# Side-chain replacements in a nanobody against TetD

The target is the transposon Tn10 TetD protein: MDSLKRMNDALNYIEENLDGEIDFKEVARLAFCSEYHFQRMFSFLAGASLSEYIRRRRLTVAAFELNNSNIRIIDLAIKYGYKSPDSFTRAFQSLHGITPSEARYNGKSLKAYPPMTFQLSIKAIW

The starting nanobody, numbered sequentially along its chain, is: EVQLVESGGGLVQAGGSLRLSCVASGIRVSRHTIAWYRQPPGNERDWVATITRDGTYYADSVKGRFTVSRDNAKNTLYLQMNSLEPEDTATYYCWDLYRMIWGQGTLVTVSS

Predicted structure:
Amino acid sequence: MDSLKRMNDALNYIEENLDGEIDFKEVARLAFCSEYHFQRMFSFLAGASLSEYIRRRRLTVAAFELNNSNIRIIDLAIKYGYKSPDSFTRAFQSLHGITPSEARYNGKSLKAYPPMTFQLSIKAIW
Amino acid sequence: EVQLVESGGGLVQAGGSLRLSCVASGIRVSRHTIAWYRQPPGNERDWVATITRDGTYYADSVKGRFTVSRDNAKNTLYLQMNSLEPEDTATYYCWDLYRMIWGQGTLVTVSS
């Protein structure tokens, strides 16, 4: 299915750029549609806005990086596009329920919002 | 489909060296954060080292002895382990942070 493949290629591009700038013109190019149409199609299929999806994905991978490195909180915030450690901490706490410092210190389980992949299953019926 | 395959484990004497490989498919190692973990026999998985686009990070127990690197052309991650000690005996795994997947592991045994 060309449409599903194109959508999943665009989602893979988003995944590979969570820790940097996401070029939404490139997302649209990969999906063979406009940025506007991609965002509407995503919202319809996923039940959530594209921006909220990206926010949750970034905060999930940031939590994992926190637990898999000695990266400083300030560097982590900058990496995932936050202007300050305070804004990162608020967003992180809003999603995960604890601060980045608490997550590192306590090793608590964190919420994992996995990457989306769209699939069409066609079942043959006898 | 995303897959990670570790190799290069084996038996080595204390003080020796070994290089592990993690070959990736379905992702580009240059674009992902990938960590090495190890699981000593009968114990939990312990973090060893991480490579990101921006740099590398090491657990205190391996700092100065282990080096993580990658070869983007071969889509492969490496863990160079020097000055091996018996407590380095474990199954070594690579883990892709973005896709949240593990490799199958490769066993390293360090004898006295």

All structures and effects on binding are computed estimates, untested by experiment.

1. The mutant R31N/T50I alters two binder residues. In CDR1, R31 lies against target E16 and hydrogen-bonds to its backbone and to N17. In CDR2, T50 touches target N68 and hydrogen-bonds to its backbone. The mutant is predicted to underperform the incumbent, the best design so far. It cannot be placed reliably on the target. Asparagine has less reach and isoleucine lacks a hydroxyl, but their effects cannot be separated.

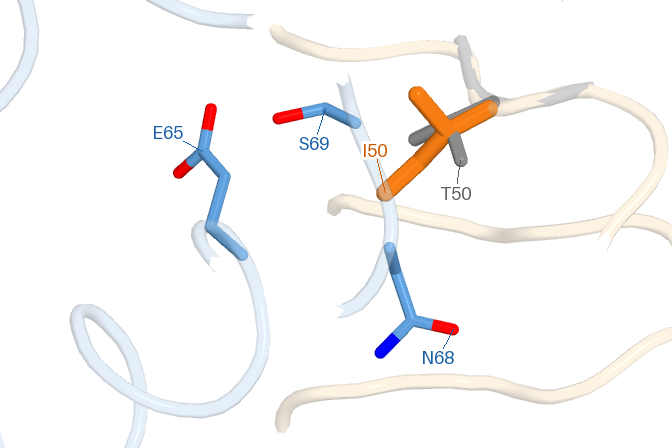
T50I near target E65, N68 and S69, with the mutant laid onto the earlier pose, the old side chain gray, the new one orange and target residues blue. The close-ups each come from a single predicted structure, whose polar contacts are dashed; a bond that most other predictions lack is treated as absent in the text.

2. R31Y alone replaces the arginine that meets target E16 and N17. Swapping in tyrosine is expected to give a weaker binder. The modeled placement is uncertain, but a rigid, neutral ring may be a poor substitute for a flexible cation beside glutamate.

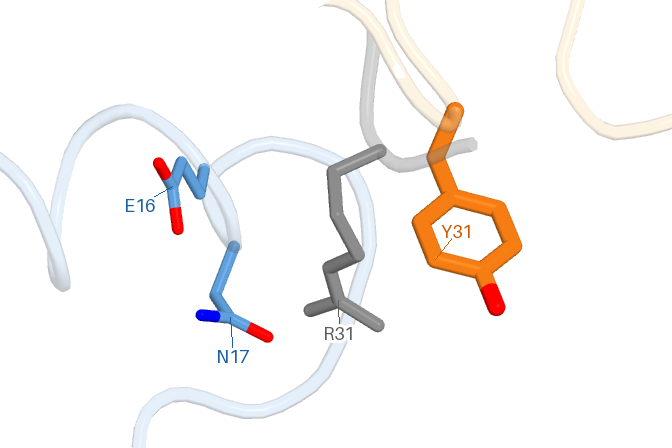
R31Y with target E16 and N17.

3. T33Y enlarges a CDR1 residue that only grazes target E65 and K79. Predicted binding improves, and this mutant becomes the incumbent. Y33 hydrogen-bonds to target D19 and K79 and rests against D19 and E65, while binder D54 gains a salt bridge to K79. Some contacts with target N68 and I71 are lost, but filling a gap with a hydroxyl-tipped ring probably outweighs them.

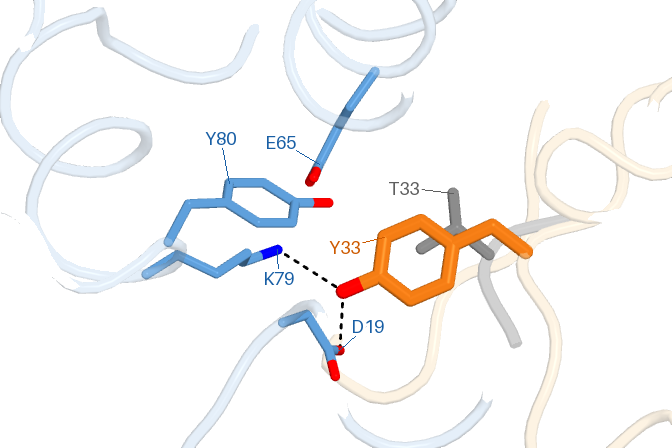
T33Y with target D19, E65, K79 and Y80.

4. Y98F removes the hydroxyl from a CDR3 residue that touches target E15 and V61 and hydrogen-bonds through its backbone to R57. The mutant is thought to be better able to bind and is carried forward. F98 keeps the backbone bond and lies against target E16, D19 and V61. The hydroxyl had no steady partner in the preceding design, so removing it may spare the cost of shedding its water.

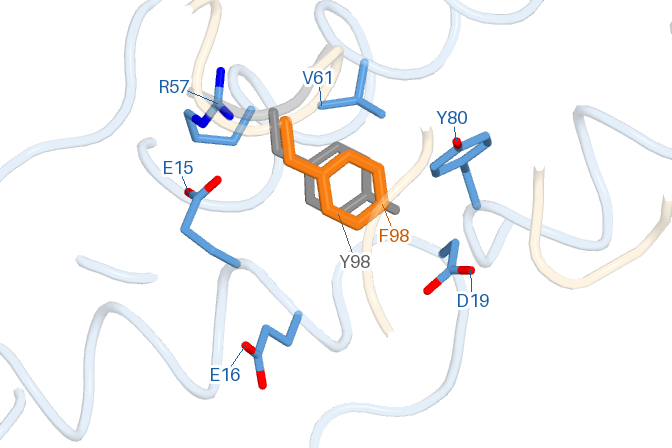
Y98F with target E15, E16, D19, R57, V61 and Y80.

5. R31Q puts a neutral amide in place of the arginine hydrogen-bonded to target N17 and the E16 backbone. The replacement weakens predicted binding. Q31 still touches E16 but makes neither bond, suggesting that arginine's reach or charge matters here.

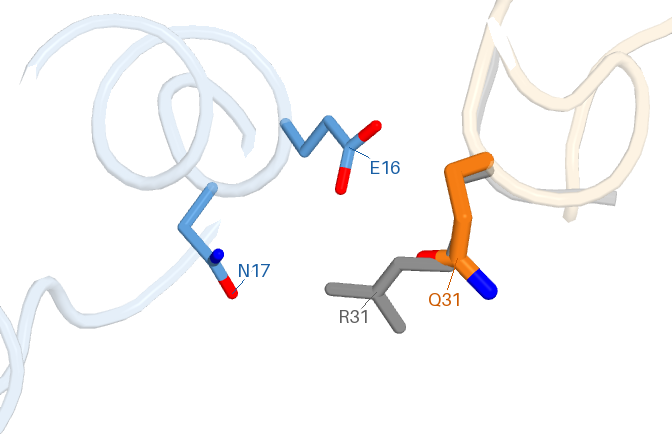
R31Q with target E16 and N17.

6. L97M changes a CDR3 residue resting on target F64 and E65. The binder with methionine is predicted to outbind the incumbent and takes its place. M97 keeps those neighbors and also reaches target V61 and N68. Its long, unbranched chain probably follows this helical surface more closely than leucine can.

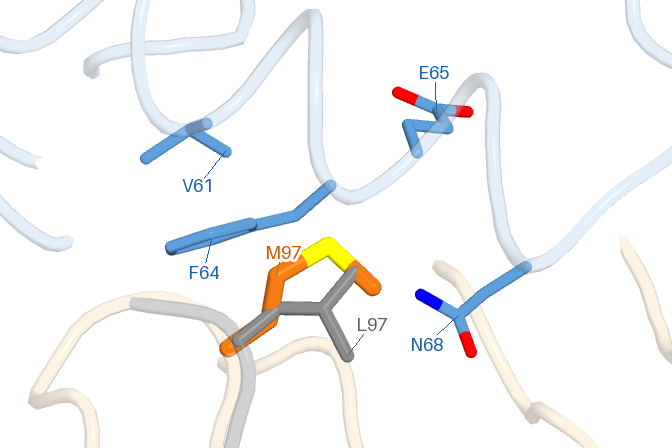
L97M with target V61, F64, E65 and N68.

7. Y33S shrinks the binder residue that lies against target D19 and E65 and hydrogen-bonds to D19 and K79. Swapping in serine is expected to leave a much weaker binder. S33 only brushes D19, and binder M97 loses contact with target V61. A hydroxyl apparently helps little without the ring that carries it to its partners.

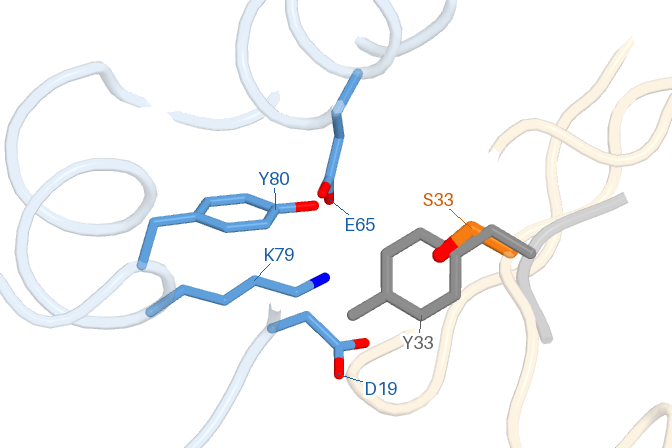
Y33S with target D19, E65, K79 and Y80.

8. G55A/Y57W changes CDR2, where G55 has no steady target contact and Y57 touches target S69. Predicted binding improves, and both replacements enter the incumbent. W57 spreads over the target loop at S69, N70 and I71, while A55 stays clear. Binder D54 loses its salt bridge to target K79 but also escapes the like charge of E65. The broader ring is a plausible source of the gain, although neither replacement is tried alone.

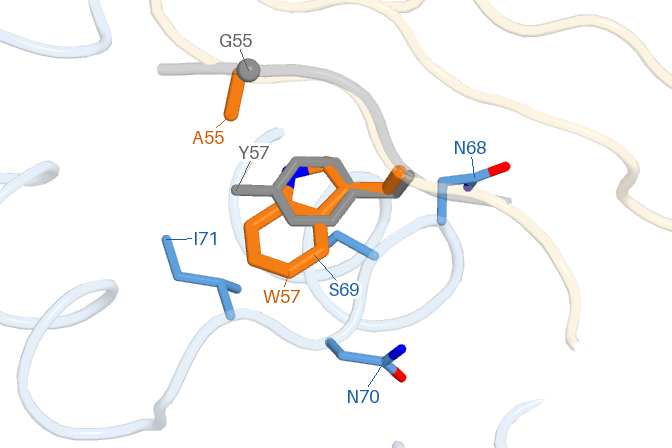
G55A/Y57W with target N68, S69, N70 and I71.

9. R99K exchanges one cation for another at a CDR3 position hydrogen-bonded to target N12. The mutant is thought to be about as able to bind as the incumbent, which keeps its arginine. K99 makes the same bond, so either long donor seems to serve.

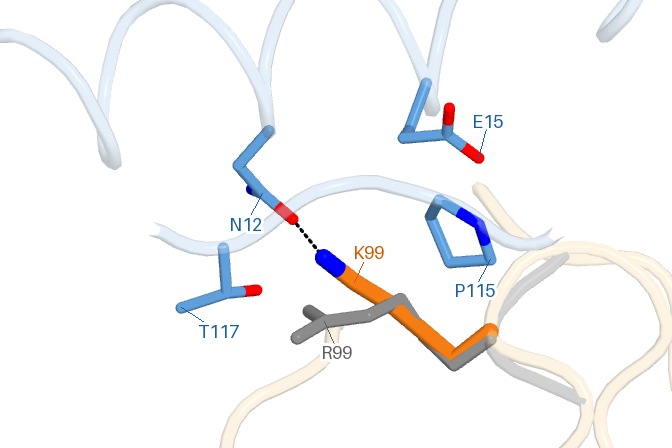
R99K with target N12, E15, P115 and T117.

10. R53L replaces a CDR2 arginine that forms a salt bridge with target D19 and hydrogen-bonds to the E16 backbone. The replacement greatly weakens predicted binding. No dependable arrangement of the complex emerges, plausibly because leucine offers this acidic patch neither charge nor a hydrogen-bond donor.

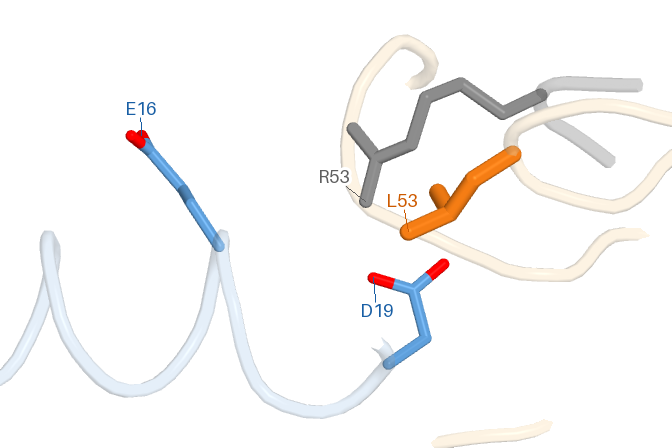
R53L with target E16 and D19.

11. R31N/Y33G changes binder R31, which now simply rests on target E16, and Y33, which links target D19 and K79. The mutant is predicted to fall far short of the incumbent. N31 hydrogen-bonds to E16, but G33 makes no steady contact, and binder R28 loses its salt bridge to E16. Losing the ring could explain much of this, as with serine, though both replacements may contribute.

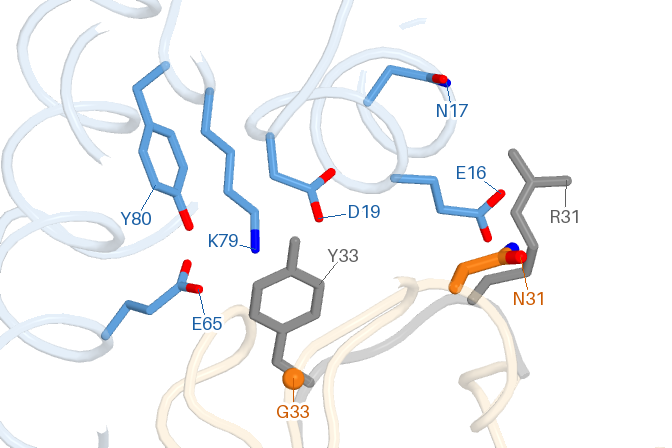
R31N/Y33G with target E16, N17, D19, E65, K79 and Y80.

12. Y33S returns, now alongside A55 and W57, with tyrosine still bonded to target D19 and K79 beforehand. Serine is again expected to give a much weaker binder. S33 has no lasting contact with the target, and the altered CDR2 apparently cannot compensate.

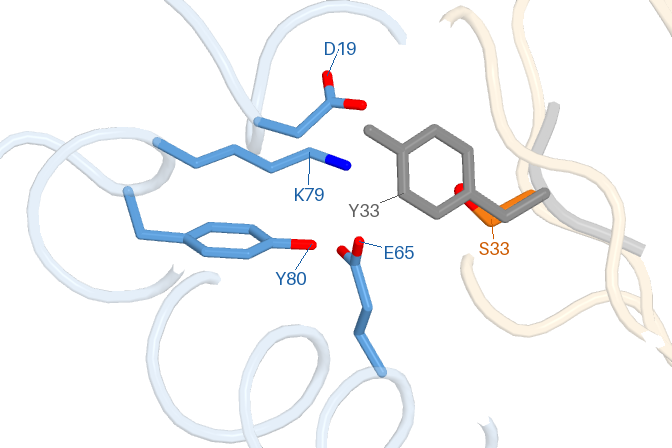
Y33S in the later design, with target D19, E65, K79 and Y80.

13. R31F/W57P replaces the arginine beside target E16 and the tryptophan covering target S69, N70 and I71. Predicted binding deteriorates sharply. F31 still touches E16, but P57 reaches only S69, and binder Y37 and M97 lose their snug fit against target N68. Lost charge, reduced loop coverage and proline's backbone constraint could each contribute.

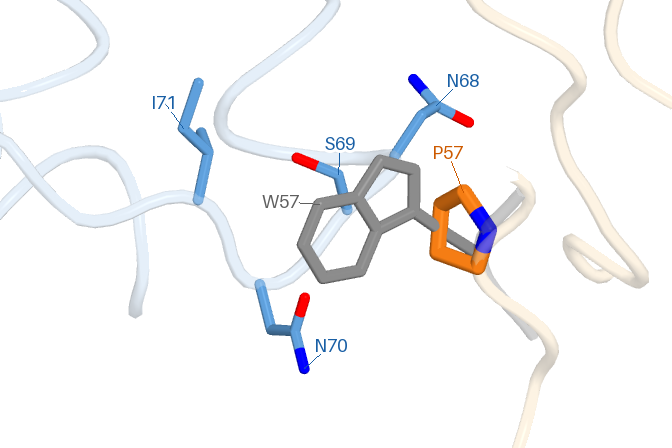
W57P with target N68, S69, N70 and I71.

14. M97V shortens the CDR3 side chain spanning target V61, F64, E65 and N68. The mutant is thought to be far less able to bind. V97 retains only F64, and binder M100 loses its own contact with that residue. Valine is probably too short to fill the site, unsettling its neighbors.

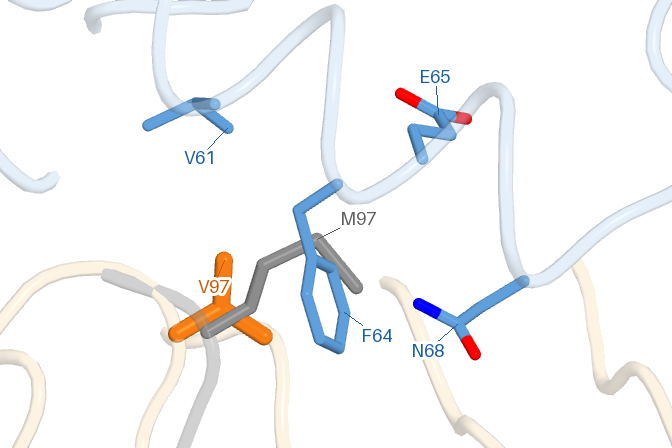
M97V with target V61, F64, E65 and N68.

15. R53Y puts a phenol in place of the arginine bonded to target D19 and the E16 backbone. The replacement greatly weakens predicted binding, and the mutant has no trustworthy placement. Tyrosine can donate a hydrogen bond yet fares poorly like leucine, pointing to a need for arginine's charge or shape.

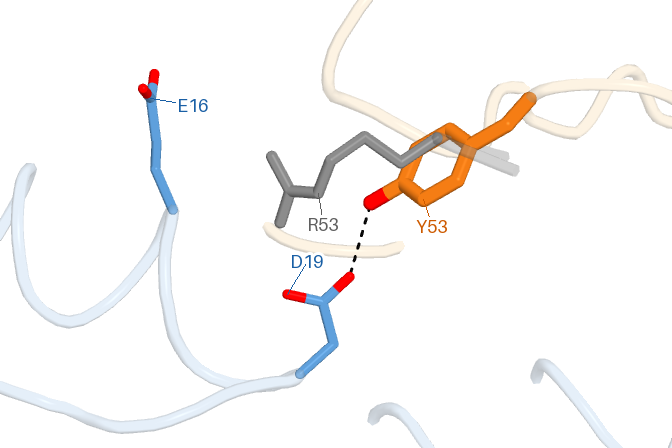
R53Y with target E16 and D19.

16. Y33R introduces a cation where tyrosine touches target E65 and hydrogen-bonds to D19 and K79. The binder with arginine is predicted to underperform the incumbent by a wide margin. Its position on the target is uncertain, so contacts cannot explain the result. Arginine might suit the acids, but it could repel K79 and cannot accept a hydrogen bond from it.

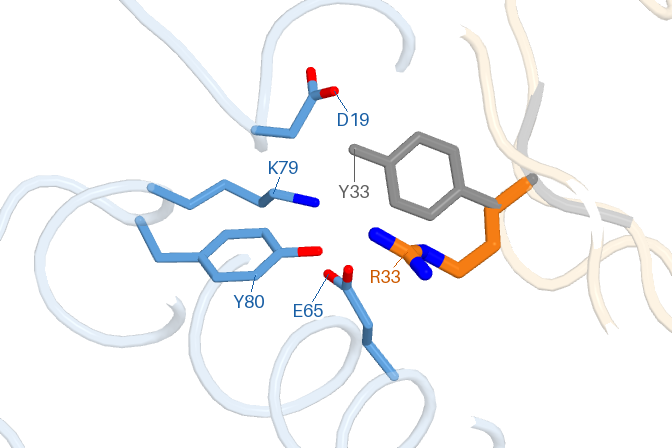
Y33R, laid onto the earlier pose, with target D19, E65, K79 and Y80.

17. M97I places a branched chain where methionine meets target V61, F64, E65 and N68. Swapping in isoleucine is expected to give a weaker binder. I97 keeps F64 and N68 but misses V61 and E65. With leucine and valine also trailing methionine, this site seems to reward unbranched reach.

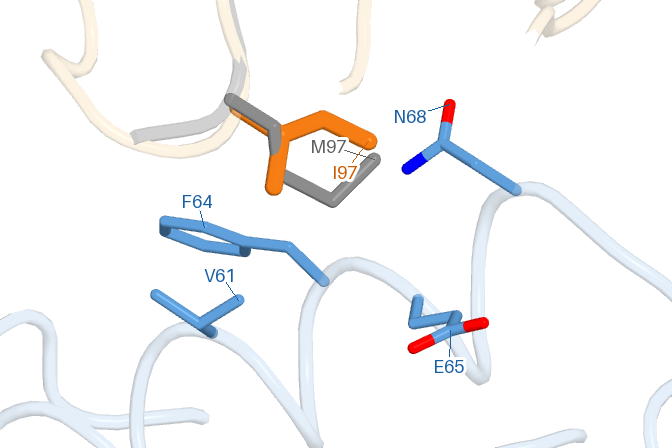
M97I with target V61, F64, E65 and N68.

The best design overall carries T33Y/G55A/Y57W/L97M/Y98F and is predicted to bind far better than the starting nanobody, with a confidently modeled interface. Its sequence is: EVQLVESGGGLVQAGGSLRLSCVASGIRVSRHYIAWYRQPPGNERDWVATITRDATWYADSVKGRFTVSRDNAKNTLYLQMNSLEPEDTATYYCWDMFRMIWGQGTLVTVSS

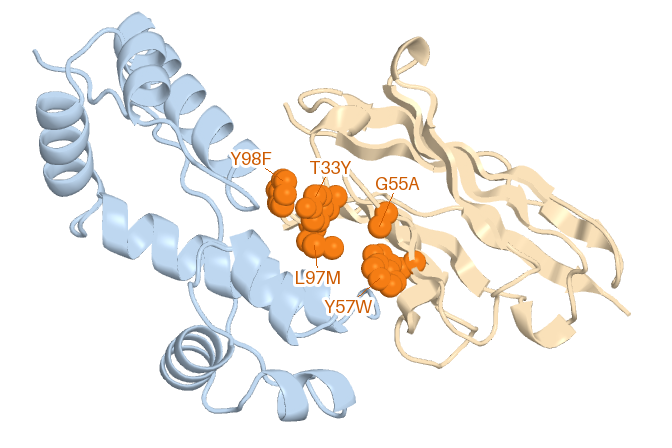
The final complex, with the target pale blue, the binder pale orange and the side chains that differ from the start as orange spheres.

Against TetD, the predictions favor arginine at binder positions 31 and 53, facing the acidic patch of target E16 and D19, and tyrosine at 33 to bridge target D19 and K79. They favor methionine at 97 and phenylalanine at 98 along the target helix bearing V61. Tryptophan at 57, assessed together with alanine at 55, covers the target loop from S69 to I71, while binder Y37 and T50 hydrogen-bond to N68. Position 99 accepts arginine or lysine. The replacements to avoid, by these estimates, are neutral residues at 31 or 53, small or positive residues at 33, and shorter, branched chains at 97.